# Substitutions in a nanobody against a thiamine-binding protein

The target is a bacterial thiamine-binding protein.

Target sequence: MAILQISIIPMGTKTTSVSDYIADVQDFLRERGTPHELHDMGTIIYGNAQDLFALAAQLHELPFVKGSSRVVTNIVVDDRRDKEHGPGEKKASVLRILSARDNEK

Starting nanobody, numbered sequentially along the chain: EVQLVESGGGLVKPGGSLRLSCAASGFTLSSRWNFWFRQAPGKEREFVSAIRQSGRTSYADSVKGRFTISRDNAKNSLYLQMNSLRAEDTAVYYCVTLLFGPYDLYLYWGQGTLVTVSS

Predicted starting complex, target first:
Amino acid sequence: MAILQISIIPMGTKTTSVSDYIADVQDFLRERGTPHELHDMGTIIYGNAQDLFALAAQLHELPFVKGSSRVVTNIVVDDRRDKEHGPGEKKASVLRILSARDNEK
Amino acid sequence: EVQLVESGGGLVKPGGSLRLSCAASGFTLSSRWNFWFRQAPGKEREFVSAIRQSGRTSYADSVKGRFTISRDNAKNSLYLQMNSLRAEDTAVYYCVTLLFGPYDLYLYWGQGTLVTVSS
């Protein structure tokens, strides 16, 4: 199992609000039944690494559909295969990282 | 076998209204994201409005408050109600459906219907 964190920043000329693009990502993931969590710094998505990379490519395309001319996408993938761990161990690690970010002021 | 057929375009005076229709066949509109795009003479295609599978809608800033997208699932049809039309709304309007590839997104386009706003 892997964890992908994605943040998508549409730039250039656009015809809708930034909040609309964030809602599109959430709708897209929900409609596919993909386990995910929205956080202040981006969206966390769970699955196998190959599927997560394919999904990230699709998500990157969404702002272009609606007329963005430039998209900056930050992706971090944690895919650990060197050790057998319980299903929640990778999730717990990512949640600890996100909690540390939330404590920064 | 997959078709999107637009209708309802025509000539209208500024301030007038038109309702565009799009009949879909070969697939179910409500299982996809659906759009209206337009292309004015000499311009690139531009986003007008979207309706998602959930029913959530969005609009380009230039048409907010004047245009309303809707979908009739029983008729497998998409609509665009256009009010308070302006000369700048003159364009070919396209019904569009989002399709998924393995690593990208594809748009399937209808033939288009011409809307002319002129005195």

All structures and outcomes here are computed predictions rather than measurements, and real binding may differ.

## 1. p.Trp33Leu

Q: The binder's Trp33, in CDR1, lies against target Asp24, Asp27, Phe28, Glu31 and Leu62 and hydrogen-bonds to Glu31. What does p.Trp33Leu do?

A: Predicted binding is greatly reduced, and the mutant cannot be placed reliably on the target. Leucine probably covers too little of this helical surface, and its side chain cannot donate a hydrogen bond. The starting design remains the template.

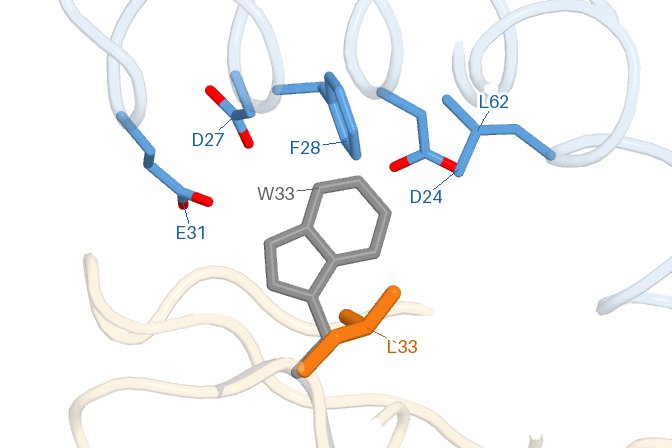
Substitution p.Trp33Leu overlaid on the template's pose, with the old side chain gray, the new one orange, and target Asp24, Asp27, Phe28, Glu31 and Leu62 blue. Throughout, dashed lines are the polar contacts of just the one model drawn; a bond that most other predictions lack is treated as absent in the text.

## 2. p.Arg56His

Q: In CDR2, Arg56 forms salt bridges with target Asp20, Asp24 and Asp27 and rests on Ala23. How does p.Arg56His fare?

A: It is expected to be a much weaker binder, with no dependable pose. Histidine is shorter and mostly neutral, so it likely cannot satisfy the acidic cluster.

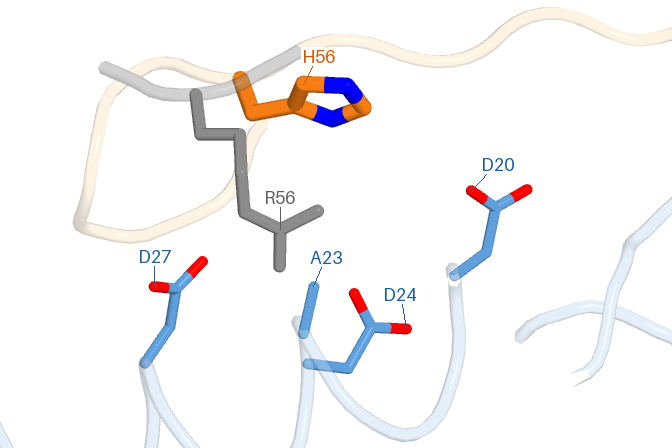
Substitution p.Arg56His with target Asp20, Ala23, Asp24 and Asp27.

## 3. p.Arg56Lys

Q: What if p.Arg56Lys offers those same target aspartates a different positive side chain?

A: The calculation strongly disfavors it, and the pose is again uncertain. Charge alone seems insufficient: arginine's flat guanidinium group can bridge neighboring carboxylates in ways that lysine's amine cannot readily copy.

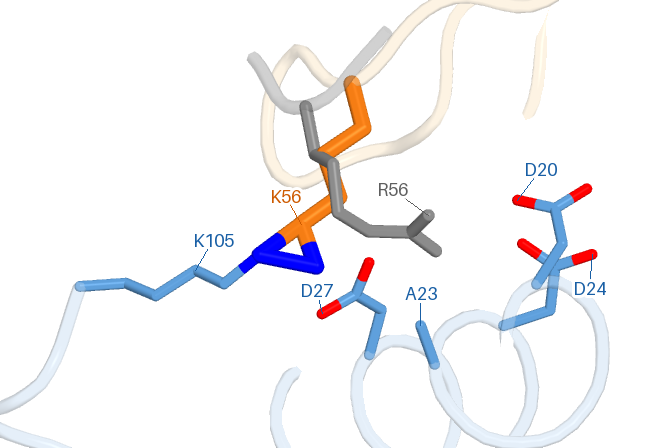
Substitution p.Arg56Lys with target Asp20, Ala23, Asp24, Asp27 and Lys105.

## 4. p.Gln53Ser

Q: Gln53 of CDR2 leans against target Glu31. What follows from p.Gln53Ser?

A: Predicted binding is essentially unchanged, and the template keeps glutamine. Serine hydrogen-bonds to Glu31, perhaps making up for the packing it gives away.

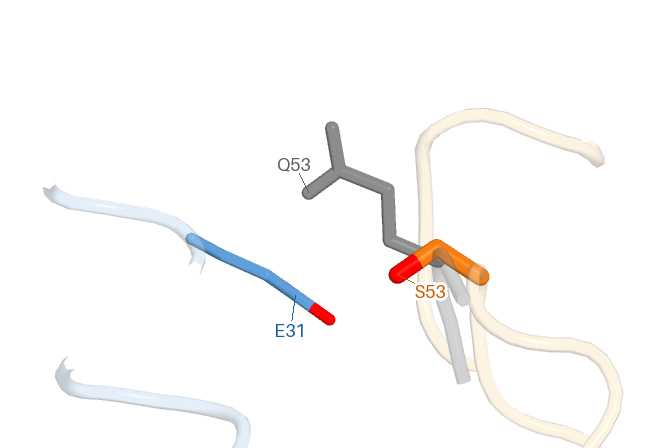
Substitution p.Gln53Ser with target Glu31.

## 5. p.Ser58Trp

Q: Ser58, also in CDR2, only grazes target Asp20 and Lys66. What is the effect of p.Ser58Trp?

A: Predicted binding is sharply reduced, and no convincing complex emerges. There may be no room for an indole ring beside these charged residues, since light contact need not mean empty space.

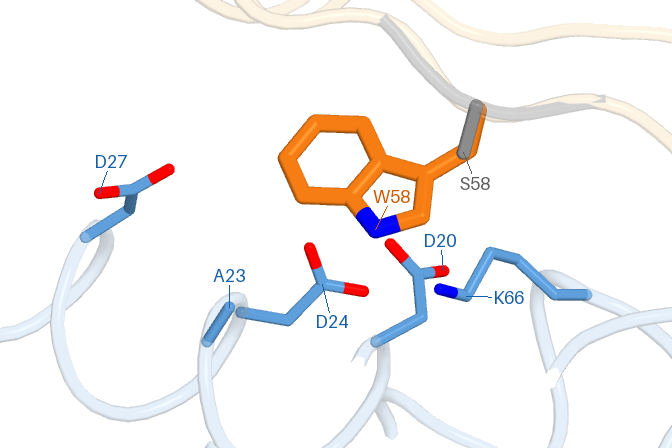
Substitution p.Ser58Trp overlaid on the template's pose, with target Asp20, Ala23, Asp24, Asp27 and Lys66.

## 6. p.Gln53Asn

Q: Substitution p.Gln53Asn shortens the binder's amide side chain beside target Glu31 by one carbon. How does it compare?

A: This mutant is expected to be a weaker binder, and its placement is unreliable. Length alone is an unlikely cause, because the smaller serine is tolerated. Asparagine may hold its amide in an awkward position.

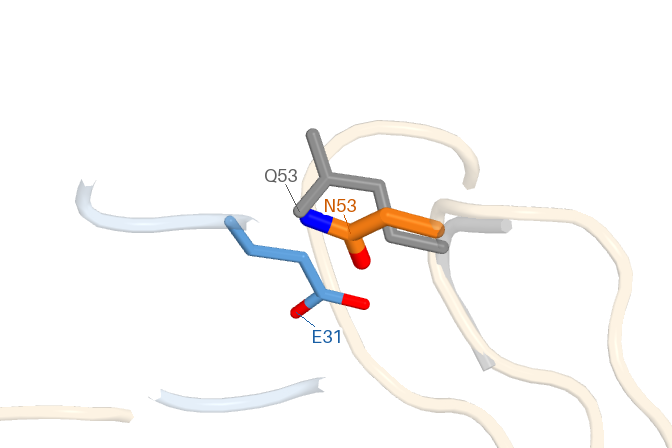
Substitution p.Gln53Asn with target Glu31.

## 7. p.Trp33Arg

Q: The binder's Trp33 touches both acidic target residues (Asp24, Asp27, Glu31) and hydrophobic ones (Phe28, Leu62). What happens with p.Trp33Arg?

A: It is heavily disfavored by the calculation, which finds no trustworthy pose. Arginine complements the acids in charge but presumably cannot replace a broad, rigid ring against the hydrophobic residues.

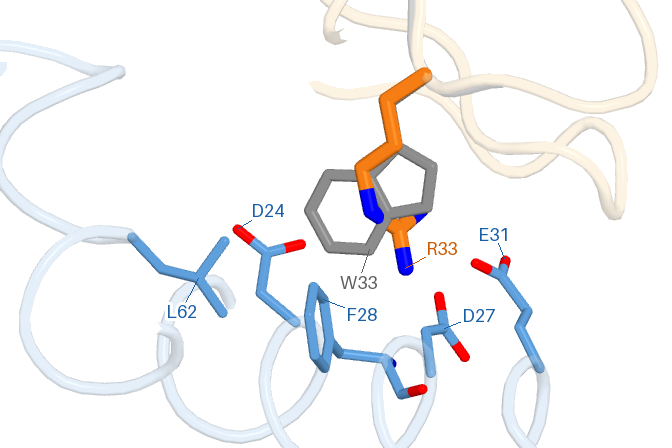
Substitution p.Trp33Arg overlaid on the template's pose, with target Asp24, Asp27, Phe28, Glu31 and Leu62.

## 8. p.Phe100Thr

Q: In CDR3, Phe100 sits against target Phe28. How does p.Phe100Thr affect the design?

A: Predicted binding is improved, and this mutant becomes the template. Thr100 still meets Phe28, so the contacts do not explain the gain. A smaller, partly polar side chain may be easier to accommodate.

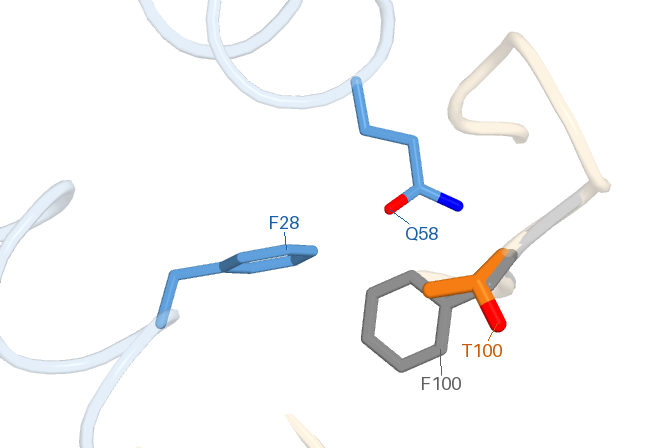
Substitution p.Phe100Thr with target Phe28 and Gln58.

## 9. p.Asp104Glu

Q: Asp104 of CDR3 brushes target Gln58 and Glu61. What comes of lengthening it with p.Asp104Glu?

A: The mutant is favored by the calculation and is carried forward as the template. Glu104 makes only faint contact, with Gln58. Its charge may sit farther from target Glu61, though no new interaction accounts for the result.

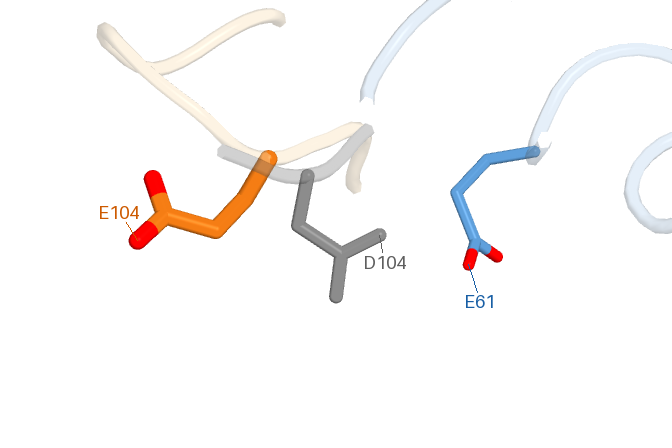
Substitution p.Asp104Glu with target Glu61.

## 10. p.Thr100Ile

Q: The template's Thr100 rests on target Phe28. How does another beta-branched residue fare in p.Thr100Ile?

A: It is expected to be a far weaker binder and has no reliable pose. Threonine outranks both isoleucine and phenylalanine here, suggesting that small size or a hydroxyl matters more than hydrophobic bulk.

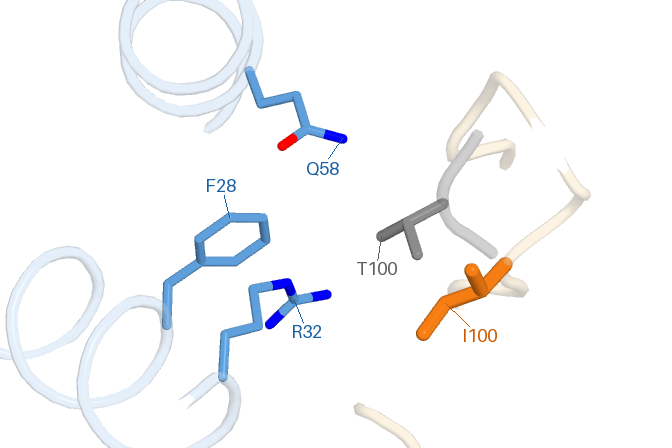
Substitution p.Thr100Ile overlaid on the template's pose, with target Phe28, Arg32 and Gln58.

## 11. p.Arg56Lys/p.Leu105Asn

Q: The binder's Arg56 pairs with the target aspartates, while Leu105 in CDR3 nestles against target Phe28, Gln58, Glu61 and Leu62. What does p.Arg56Lys/p.Leu105Asn do?

A: Predicted binding is greatly reduced, leaving the arrangement of the complex uncertain. Lys56 alone is strongly disfavored in mutant 3 and could explain this, so the effect of the polar Asn105 cannot be separated out.

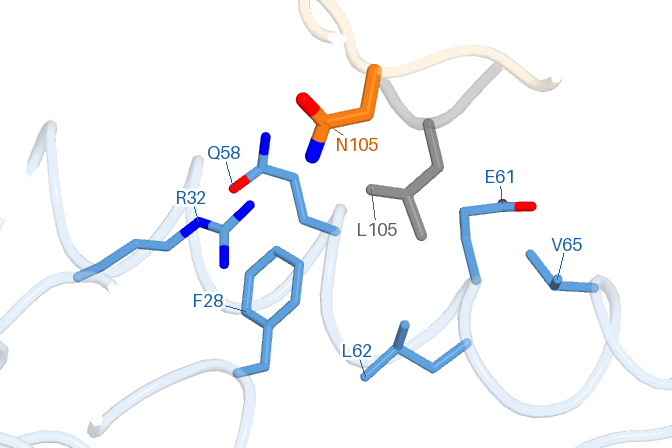
Substitution p.Leu105Asn overlaid on the template's pose, with target Phe28, Arg32, Gln58, Glu61, Leu62 and Val65.

## 12. p.Leu98Gly/p.Glu104Arg

Q: Within CDR3, Leu98 lightly touches target Leu62 and Val65, and Glu104 skims target Gln58. What is the result of p.Leu98Gly/p.Glu104Arg?

A: The pair is strongly disfavored by the calculation. Arg104 now lies against target Glu61, but Gly98 makes no lasting contact, and the binder's Leu105 loses its packing with target Phe28, Gln58 and Glu61. Either substitution could be reshaping the loop at its neighbors' expense.

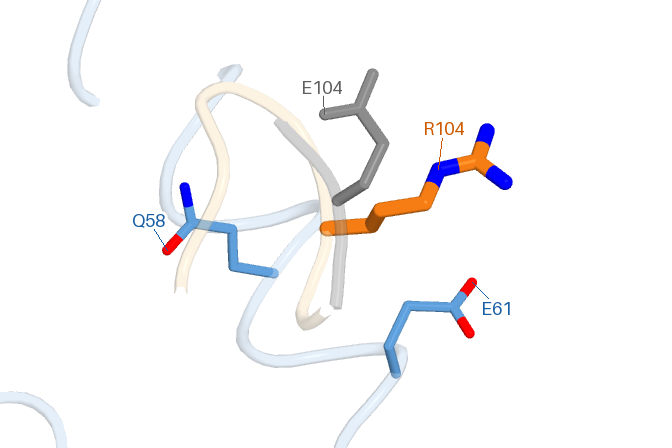
Substitution p.Glu104Arg with target Gln58 and Glu61.

## 13. p.Phe35Gln/p.Gly101His

Q: Phe35 in CDR1 presses on target Val65, and Gly101 in CDR3 hydrogen-bonds through its backbone to target Gln58. How does p.Phe35Gln/p.Gly101His compare?

A: Predicted binding is reduced. His101 keeps the backbone bond, while Gln35 scarcely reaches target Val65 and Lys66. The binder's Phe37 gains contact with Lys66, but its Arg52 loses a salt bridge to target Asp20. Poorer hydrophobic cover of Val65 is a plausible cause, although neither substitution is tested alone.

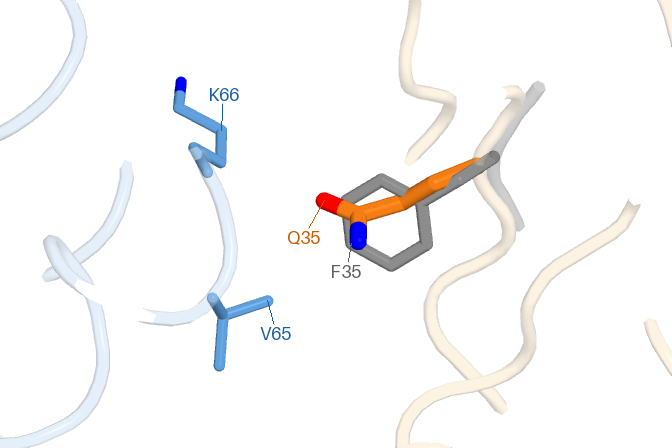
Substitution p.Phe35Gln with target Val65 and Lys66.

## 14. p.Arg52Tyr/p.Leu105Val

Q: Arg52 in CDR2 forms salt bridges with target Asp20 and Asp24, close to the target's positive Lys66. The binder's Leu105 contacts target Phe28, Gln58, Glu61 and Leu62. What follows from p.Arg52Tyr/p.Leu105Val?

A: This mutant is expected to be a stronger binder, and both substitutions enter the template. Tyr52 lies against Asp24 and hydrogen-bonds to it and to Lys66, while Val105 retains only the packing with Phe28. Elsewhere, the binder's Phe37 meets target Val65, and its Ser58 hydrogen-bonds to Lys66. Relief of repulsion near Lys66 may outweigh the lost salt bridges, but neither substitution can be credited separately.

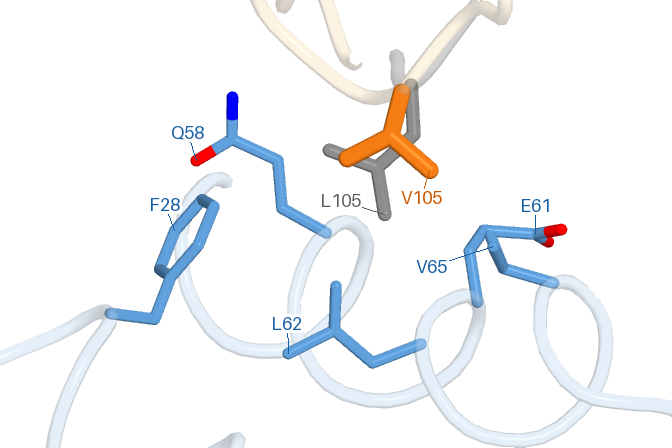
Substitution p.Leu105Val with target Phe28, Gln58, Glu61, Leu62 and Val65.

## 15. p.Arg56Thr

Q: The template's Arg56 still bridges target Asp20, Asp24 and Asp27 and rests on Ala23. It now also hydrogen-bonds to the Ala23 backbone and lies near the like charge of target Lys66. What does p.Arg56Thr do?

A: Predicted binding is severely reduced, with no well-defined pose. Threonine removes any repulsion from Lys66, but a short, neutral side chain probably leaves the aspartates without a partner.

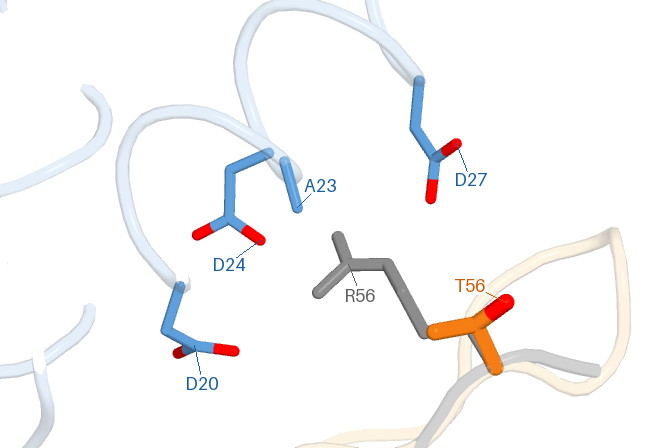
Substitution p.Arg56Thr overlaid on the template's pose, with target Asp20, Ala23, Asp24 and Asp27.

## 16. p.Tyr59Leu

Q: Tyr59 of CDR2 makes glancing contact with Thr15 and Thr16 in a target loop. How does p.Tyr59Leu fare?

A: The calculation shows no clear preference, so tyrosine stays. Leu59 touches the same threonines just as lightly, consistent with a peripheral position.

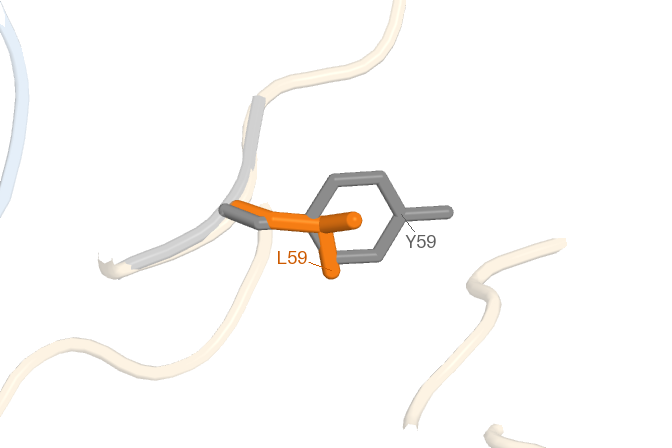
Substitution p.Tyr59Leu, with no target residue near enough to draw.

## 17. p.Ser54Ala/p.Leu98Ala

Q: Ser54 in CDR2 just reaches target Asp27, and Leu98 in CDR3 grazes target Leu62 and Val65. What happens with p.Ser54Ala/p.Leu98Ala?

A: A much weaker binder is expected, and it cannot be positioned with confidence. Such light contacts do not explain so large a loss. Leu98 is also trimmed in mutant 12 and may support the shape of CDR3, but it never changes alone.

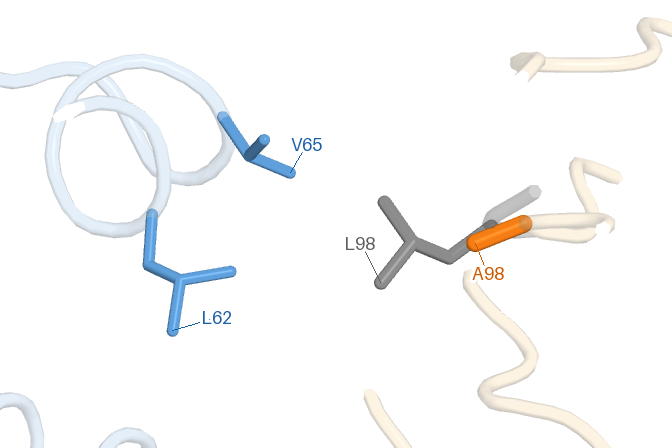
Substitution p.Leu98Ala overlaid on the template's pose, with target Leu62 and Val65.

## The resulting design and the target's preferences

The best design overall is mutant 14, which carries p.Arg52Tyr/p.Phe100Thr/p.Asp104Glu/p.Leu105Val. Its interface is confidently modelled, and it is expected to be a far stronger binder than the starting nanobody.

Final sequence: EVQLVESGGGLVKPGGSLRLSCAASGFTLSSRWNFWFRQAPGKEREFVSAIYQSGRTSYADSVKGRFTISRDNAKNSLYLQMNSLRAEDTAVYYCVTLLTGPYEVYLYWGQGTLVTVSS

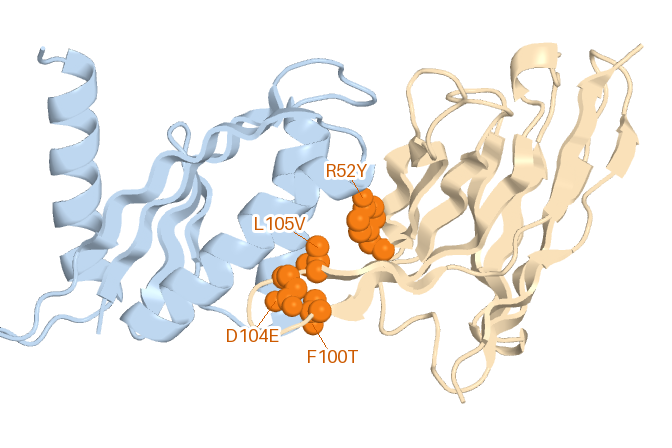
The whole final complex, with the target pale blue, the binder pale orange and the side chains that differ from the start as orange spheres.

The target offers a mostly helical surface, with an acidic stretch beside a hydrophobic patch. The predictions favor a binder with Arg56 to engage target Asp20, Asp24 and Asp27, and Trp33 to span the acids and the hydrophobic Phe28 and Leu62 while hydrogen-bonding to Glu31. Where target Lys66 adjoins the acids, neutral hydrogen-bonding side chains appear to fit: the binder's small Ser58, and its Tyr52, which is favored together with Val105.

Around this core, the favored binder sets compact Thr100 and Val105 against target Phe28 and covers target Val65 with its hydrophobic Phe35, Phe37 and Leu107. Its Asp61 and Gly101 make backbone hydrogen bonds to target Thr15 and Gln58, respectively. The calculation prefers glutamate to aspartate at binder position 104, and tolerates serine at 53 and leucine at 59.

The predictions argue against replacing the binder's Trp33 or Arg56, even with lysine for the latter, and against tryptophan at 58, asparagine at 53 or hydrophobic bulk at 100. With less certainty, since the evidence comes from paired substitutions, they also disfavor trimming its Leu98 or making its Phe35 polar.